A minibinder against an Enterobacteriaceae relaxase domain

The starting design was a 63-residue minibinder with two helices and a strand. Its target was a relaxase/mobilization nuclease domain-containing protein from Enterobacteriaceae. The binder's second helix lay along a largely hydrophobic surface, its first helix rested against a target helix, and its strand paired with the target's N-terminal strand. All structures and binding outcomes here were predicted from a modelled interface, and none was measured.

Target sequence: MIVKCHARGKGRGSRPVDYLLGRERNREGATVLRGNPEEVRELIDSTPFSKKYTSGVLSLAEKELPPGERERVMTSFERFLMPGLEKDQYSILWVEHQDKGRLEVNFVIPNMQLQSGKRVQAYYVRAD

Starting design: SEEEYERLYKEGMKKAEEFMKERGFDDDDEDDSRIMMIIIAAAFALMAMFGDDFDFEFEKDDD

A model of the two together, with the target as the first chain:
């Protein structure tokens, strides 16, 4: 598995979202796997940091994965990124691009959701 | 399991700290450094969970 982070974006949320899906959300070969593009765009625009979003790609070594494995990878990545948050408490965009027989899973993360300090403390506070 | 996620995350944080020092990502922008740490730690933890090969690139700005 290869993880590549392209750029930490200073710009508006429309830039990474329009790149992945097209301005009219009709880019060929693009499939939204998870997340709401408009919600992610709004969160990026609301981020107080100078670097407002992070985008990247998970390039899987094998072109075909067992049906549940891709979902497990995405879920685990989200759990490592946003610990202590339930799935309905954060927004991340996952877009699959089909590129000449290769599958790439792209992500866009609004940086305001990344909470390293709270992760350490919140993760150890509750054992439910 | 939650214990496995905690262990993997701690390992990822350790590797991310080393990765950032090796690459010279100790800028004045504390928010950016924390964001990079979180992302890199998550990437290392994910690779430890699902694979034994890891290739990670993190760019400072757009190319």
């Amino acid at each position: 598995m290869i993880v590549k982070c392209h750029a930490r974006g200073k710009g508006r949320g429309s830039r990474p979202v329009d790149y992945l899906l097209g301005r009219e959300r009709n880019r060929e070969g693009a499939t939204v796997l998870r997340g709401n593009p408009e919600e992610v765009r709004e969160l990026i625009d609301s981020t107080p940091f100078s670097k407002k979003y992070t985008s990247g790609v998970l390039s899987l070594a094998e072109k075909e994965l067992p049906p549940g494995e891709r979902e497990r990878v995405m879920t685990s990545f989200e759990r490592f990124l946003m610990p202590g948050l339930e799935k309905d408490q954060y927004s991340i965009l996952w877009v699959e691009h089909q590129d000449k027989g290769r599958l790439e899973v792209n992500f866009v993360i609004p940086n305001m959701q990344l909470q390293s300090g709270k992760r350490v403390q919140a993760y150890y506070v509750r054992a439910d | 399991s939650e214990e496995e996620y905690e262990r993997l995350y701690k390992e990822g944080m350790k590797k991310a700290e080393e990765f950032m020092k090796e690459r010279g990502f100790d800028d004045d922008d504390e928010d950016d450094s924390r964001i990079m740490m979180i992302i890199i730690a998550a990437a290392f933890a994910l690779m430890a969970m699902f694979g034994d090969d890891f290739d990670f690139e993190f760019e400072k700005d757009d190319d």

On the second helix, binder I38, I39, A42 and L46 covered a patch that included target F77, F80, L81 and L114. Near the start of that helix, binder D32 formed salt bridges with target R8 and K51, and binder D29, in the preceding loop, hydrogen-bonded to target S50. Binder Y5, L8 and Y9 gathered around target F80. Each step below made a mutation in the best design so far, called the reference.

Step 1 was D31E, which likely tied with the reference on predicted binding. Binder D31, near the start of the second helix, lay against target F49. The longer glutamate kept that contact and also reached target Q115 with a hydrogen bond. An exposed hydrogen bond competes with water, which may be why it brought no clear benefit. The starting design remained the reference.

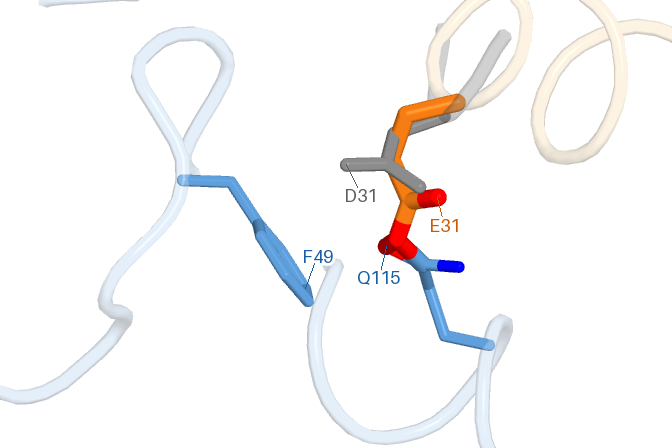
D31E beside target F49 and Q115, with the old side chain in gray, the new one in orange and target residues in blue. In every panel, a dashed line is a polar contact in that particular model; the discussion ignores those that don't recur across predictions.

Step 2 made I35F, and its expected binding was about on par with the reference's. Binder I35, on the second helix, touched target F49 and N111. Phenylalanine held on to both and extended to target L114 and Q115. The site seemed to have room for the ring without rewarding its wider reach, and isoleucine stayed.

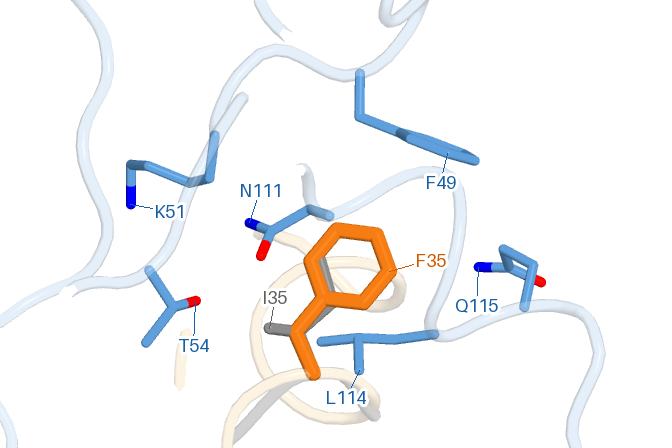
I35F among target F49, K51, T54, N111, L114 and Q115.

In step 3, L46G was predicted to weaken binding greatly. Binder L46, on the second helix, had nestled among target M1, L58, V73, S76 and F77, and with glycine the binder could not be placed reliably on the target. Glycine removes the hydrophobic side chain and also tends to destabilize helices, so either effect could have been responsible. Leucine was retained.

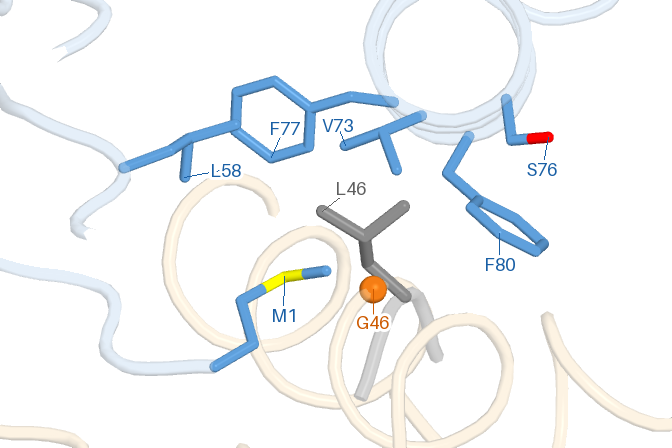
L46G laid onto the earlier design's pose, with target M1, L58, V73, S76, F77 and F80.

Step 4, M13V, pushed predicted binding upward. Neither methionine nor valine at this position in the binder's first helix made lasting contact with the target. Elsewhere, binder E59 gained a backbone hydrogen bond to target R8. The smaller side chain may have altered the binder's internal packing, but the contacts did not establish a cause. The M13V design became the reference.

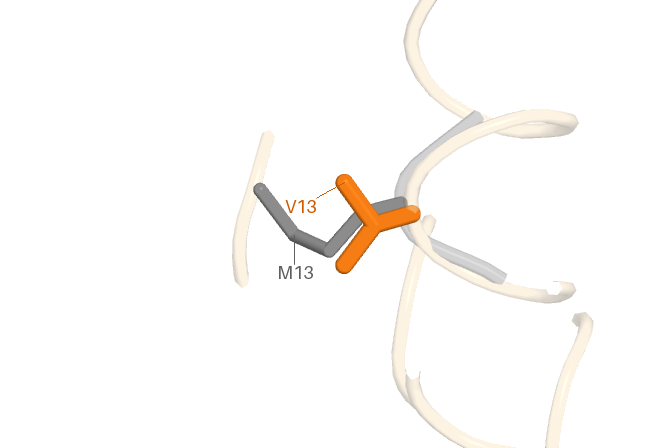
M13V, with no target residue close enough to be drawn.

In step 5, according to the structural model, F56N decreased binding to the target. Binder F56, on the strand, had leaned on target V3, whereas asparagine found no stable partner. The binder shifted: its D29 traded the hydrogen bond to target S50 for a salt bridge with target K51, its D31 left target F49, and its Y9 met target R119. A small polar group was probably a poor substitute for a ring against valine, and the mutation was dropped.

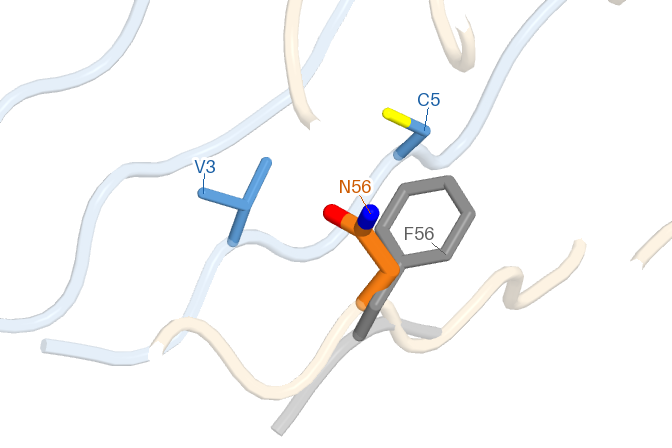
F56N next to target V3 and C5.

Step 6 was M47A, which likely lost to the reference on predicted binding. Binder M47 had reached from the second helix to target V3, while alanine only grazed target M1. Binder A43 picked up the contact with target V3, but binder E59 lost its backbone hydrogen bond to target R8. The long methionine may have helped fill the space between the helix and the paired strands. It stayed in place.

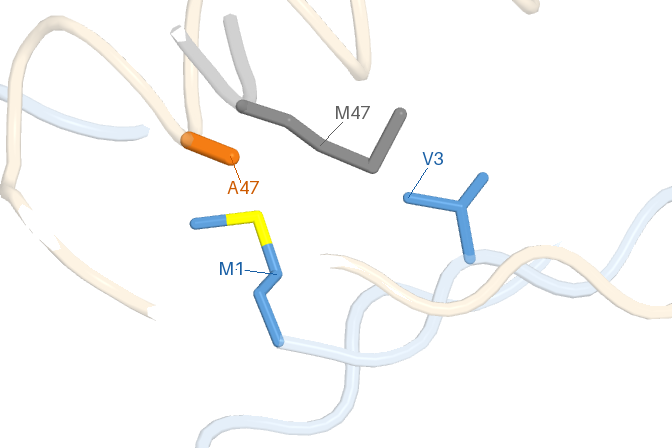
M47A next to target M1 and V3.

For A42R, in step 7, expected binding was far weaker than the reference's. Binder A42, midway along the second helix, sat against target F77, F80 and L81. The arginine variant yielded no trustworthy bound arrangement, so its contacts could not be read. A long, charged side chain presumably could not be accommodated in this tight hydrophobic spot, and alanine was kept.

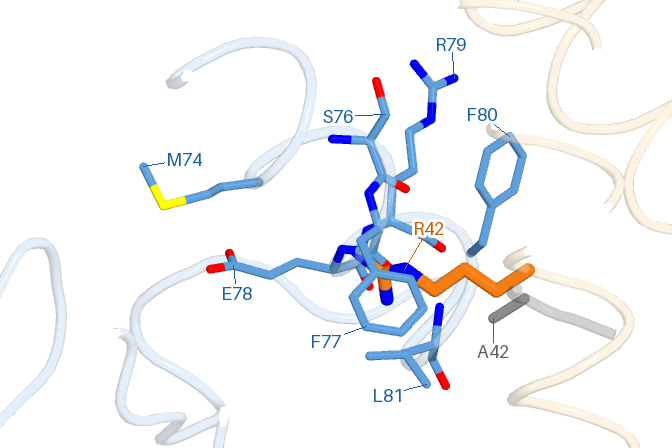
A42R laid onto the earlier design's pose, with target residues including F77, F80 and L81.

In step 8, A42I weakened modelled binding. Isoleucine touched target F77, F80 and L81, just as alanine had, but the binder moved. Its E6 and D29 formed salt bridges with target R119 and K51, respectively, while its D29 left target S50 and its D31 left target F49. Since isoleucine is hydrophobic, the result suggested that bulk was a problem here even without charge. The reference did not change.

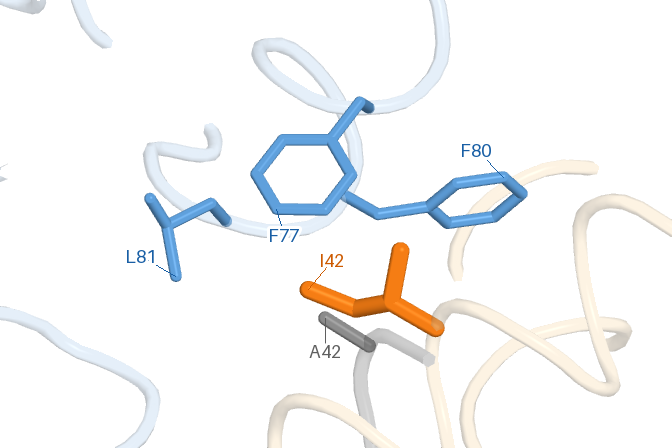
A42I against target F77, F80 and L81.

Step 9, F56V, sent predicted binding downward. Where the binder's phenylalanine had rested on target V3, valine only brushed it. Binder D29 also lost its hydrogen bond to target S50, and binder D32 its packing against target K51. Valine is nonpolar and well suited to strands, so this result, together with F56N, suggested that the position needed the size and reach of the ring. Phenylalanine remained.

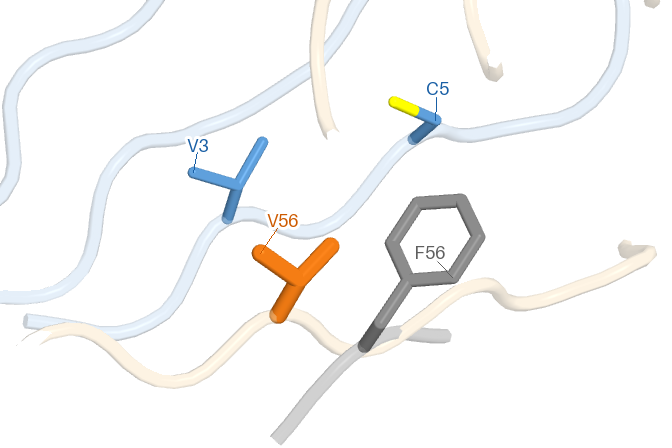
F56V next to target V3 and C5.

In step 10, the model indicated that A42K sharply decreased binding. Alanine's close fit against target F77, F80 and L81 gave way to a complex too uncertain to interpret. Lysine thus behaved like arginine, and both fared worse than isoleucine. The simplest reading was that extra size at binder position 42 was costly and a buried positive charge more costly still. The mutation was discarded.

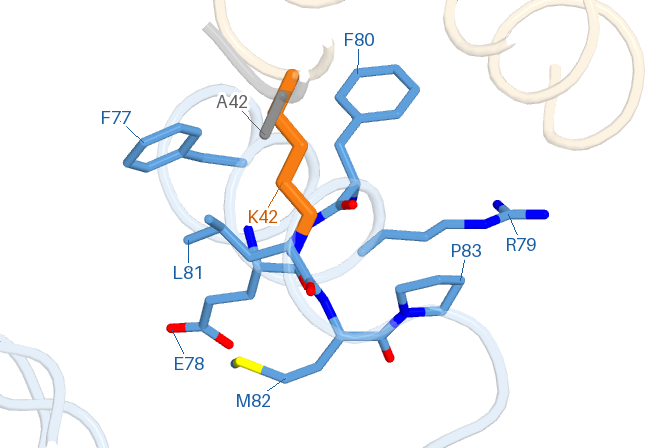
A42K laid onto the earlier design's pose, with target residues F77 through P83.

Step 11 was Y5D, which likely beat the reference on predicted binding. Binder Y5, on the first helix, had hydrogen-bonded to target S76 and lain across target S76, R79 and F80. Aspartate gave up those contacts for a salt bridge with target R79. Charge pairing apparently suited this edge of the interface better than a ring did, and an acidic residue near a helix's N-terminus can also stabilize the helix. Y5D was carried forward with M13V as the new reference.

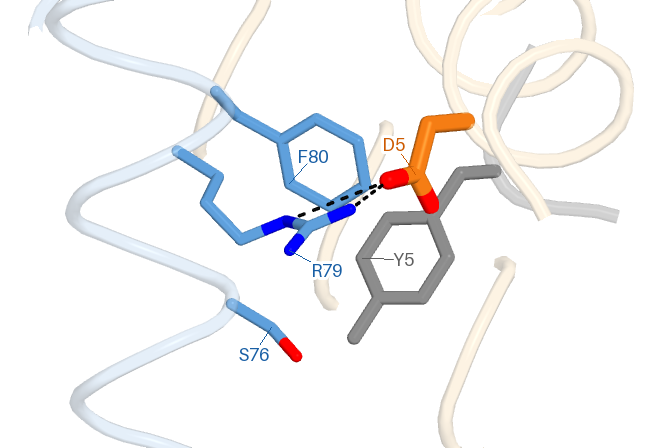
Y5D beside target S76, R79 and F80.

For I35W, in step 12, binding was expected to be much weaker than the reference's. Binder I35 at this point touched target R8, F49 and N111. Tryptophan kept target F49 and N111 and added L114 and Q115, but left R8. Binder D29 and K60 also lost their hydrogen bonds to target S50 and R8, respectively. Phenylalanine had reached the same residues without penalty in the starting design, so the larger indole may have exceeded the available space and disturbed nearby polar contacts. Isoleucine was retained.

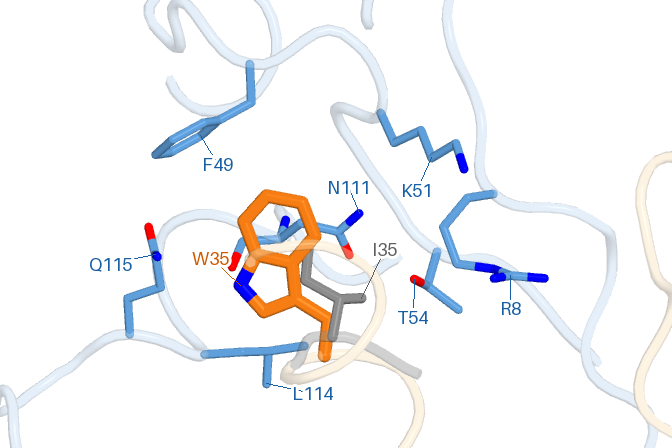
I35W among target R8, F49, K51, T54, N111, L114 and Q115.

In step 13, F58Y was predicted to weaken binding. On the binder's strand, tyrosine preserved phenylalanine's packing against target C5 and R8 and added a hydrogen bond to that arginine. Binder F56 gained contact with target C5, but binder I39 lost it, and binder I35 parted from target R8. Accommodating the hydroxyl may have cost more in neighboring packing than the new bond returned. The mutation was not kept.

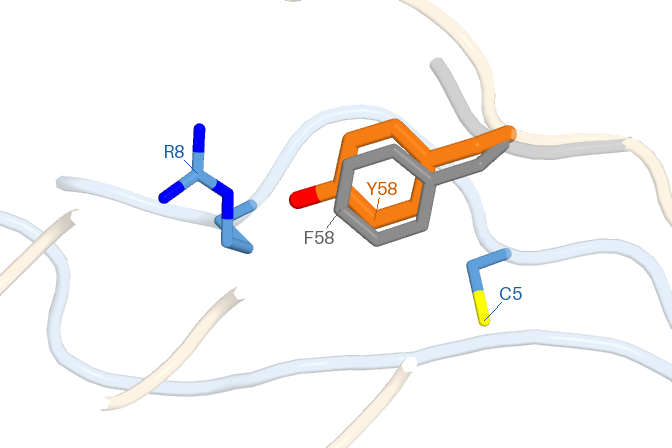
F58Y next to target C5 and R8.

Step 14, F54S, drove predicted binding steeply downward. Binder F54, at the start of the strand, had packed against target M1, and serine instead hydrogen-bonded to that residue's backbone. Distant contacts changed too: binder M36 and I35 left target R8 and binder I38 left target L81, while new contacts included binder Y9 with target R119. The ring probably served as a hydrophobic anchor that a small polar side chain could not replace, and it stayed.

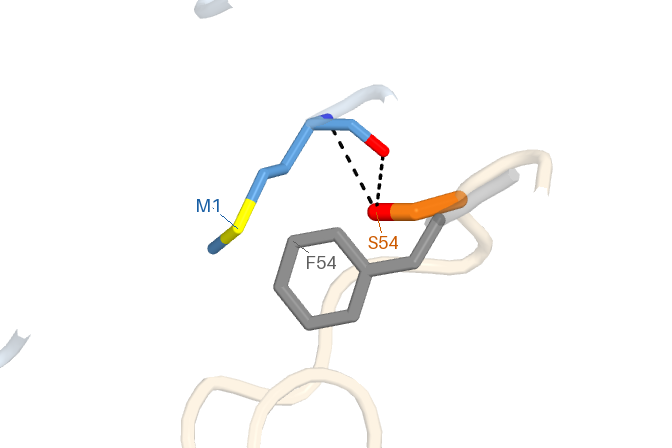
F54S next to target M1.

In step 15, according to the model, F54L decreased binding. Leucine settled against target V3 in place of target M1, with no changes in contacts elsewhere. The loss was smaller than with serine, suggesting that a hydrophobic side chain did part of the job at binder position 54 but that phenylalanine's size or flat shape also mattered. The reference was unchanged.

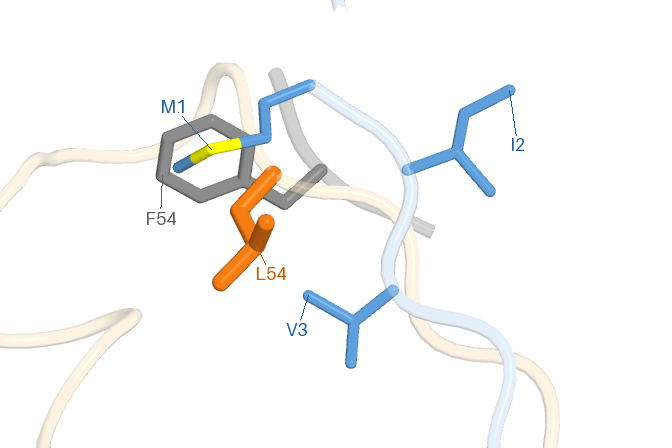
F54L beside target M1, I2 and V3.

Step 16 repeated D31E, now alongside M13V and Y5D, and it likely lost to the reference on predicted binding by a wide margin. Glutamate touched target F49, as aspartate had, but this time made no hydrogen bond to target Q115, and binder D29 lost its bond to target S50. These small changes did not fully explain so large a drop. A mutation that had been roughly neutral in the starting design was costly in this one, and aspartate stayed.

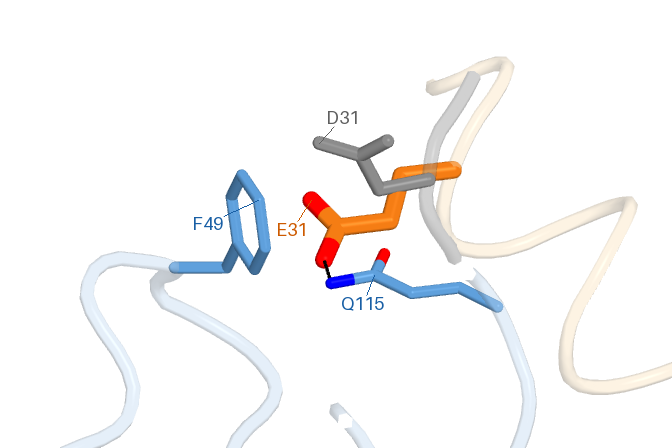
D31E beside target F49 and Q115.

Step 17 repeated M47A, now with Y5D present, and its expected binding was far weaker than the reference's. Here neither methionine nor alanine held a lasting contact with the target. Binder A43 gained target V3, and binder L46 gained target L58 and F80, but binder D29, I35 and E59 lost contacts with target S50, R8 and A7, respectively. Because alanine did worse whether or not methionine had touched the target, M47 may have mainly supported the binder's own shape. The mutation was dropped.

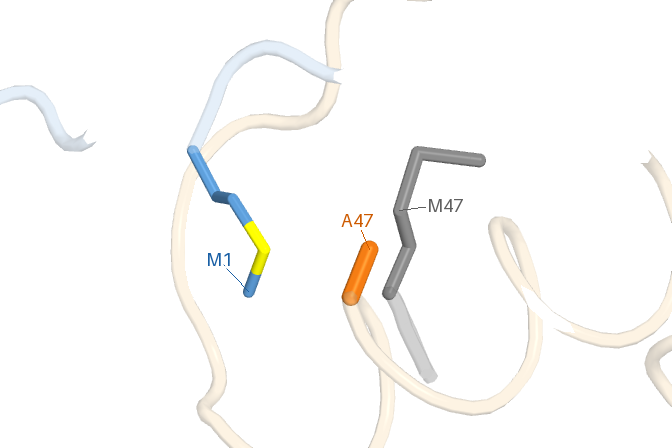
M47A near target M1.

The best design overall carried Y5D and M13V. Its predicted binding was far better than the starting design's, and its interface was modelled with confidence.

Final design: SEEEDERLYKEGVKKAEEFMKERGFDDDDEDDSRIMMIIIAAAFALMAMFGDDFDFEFEKDDD

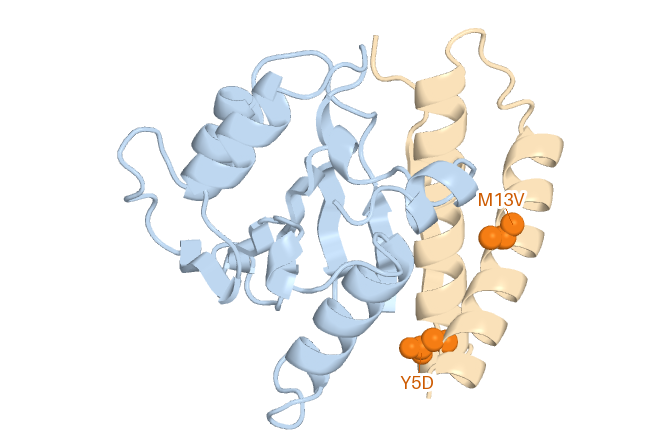
The whole final complex, with the target in pale blue, the binder in pale orange and the side chains changed by Y5D and M13V as orange spheres.

Against this target, the predictions favored a closely fitted hydrophobic helix over target V73, F77, F80, L81 and L114. That meant a small alanine at binder position 42 and a leucine at 46, accompanied by binder I38, I39, M49 and F50, which were never varied. Binder position 35 suited isoleucine and tolerated phenylalanine in the starting design. Along the strand, which paired through its backbone with target M1, V3, C5 and A7, phenylalanine was preferred at binder positions 54, 56 and 58 over every replacement tried.

Around that core, the predictions favored aspartate at binder position 5, facing target R79, and the shorter aspartate over glutamate at 31. The best design also kept binder D32 paired with target R8 and K51, and binder D29 bonded to target S50, a link that many poorer variants lost. Valine at binder position 13 and methionine at 47 were preferred despite little or no direct contact. The changes to avoid, on these predictions, were bulk or positive charge at 42, glycine at 46, alanine at 47, tryptophan at 35, and smaller or more polar substitutes for the strand's phenylalanines, even where they offered a new hydrogen bond.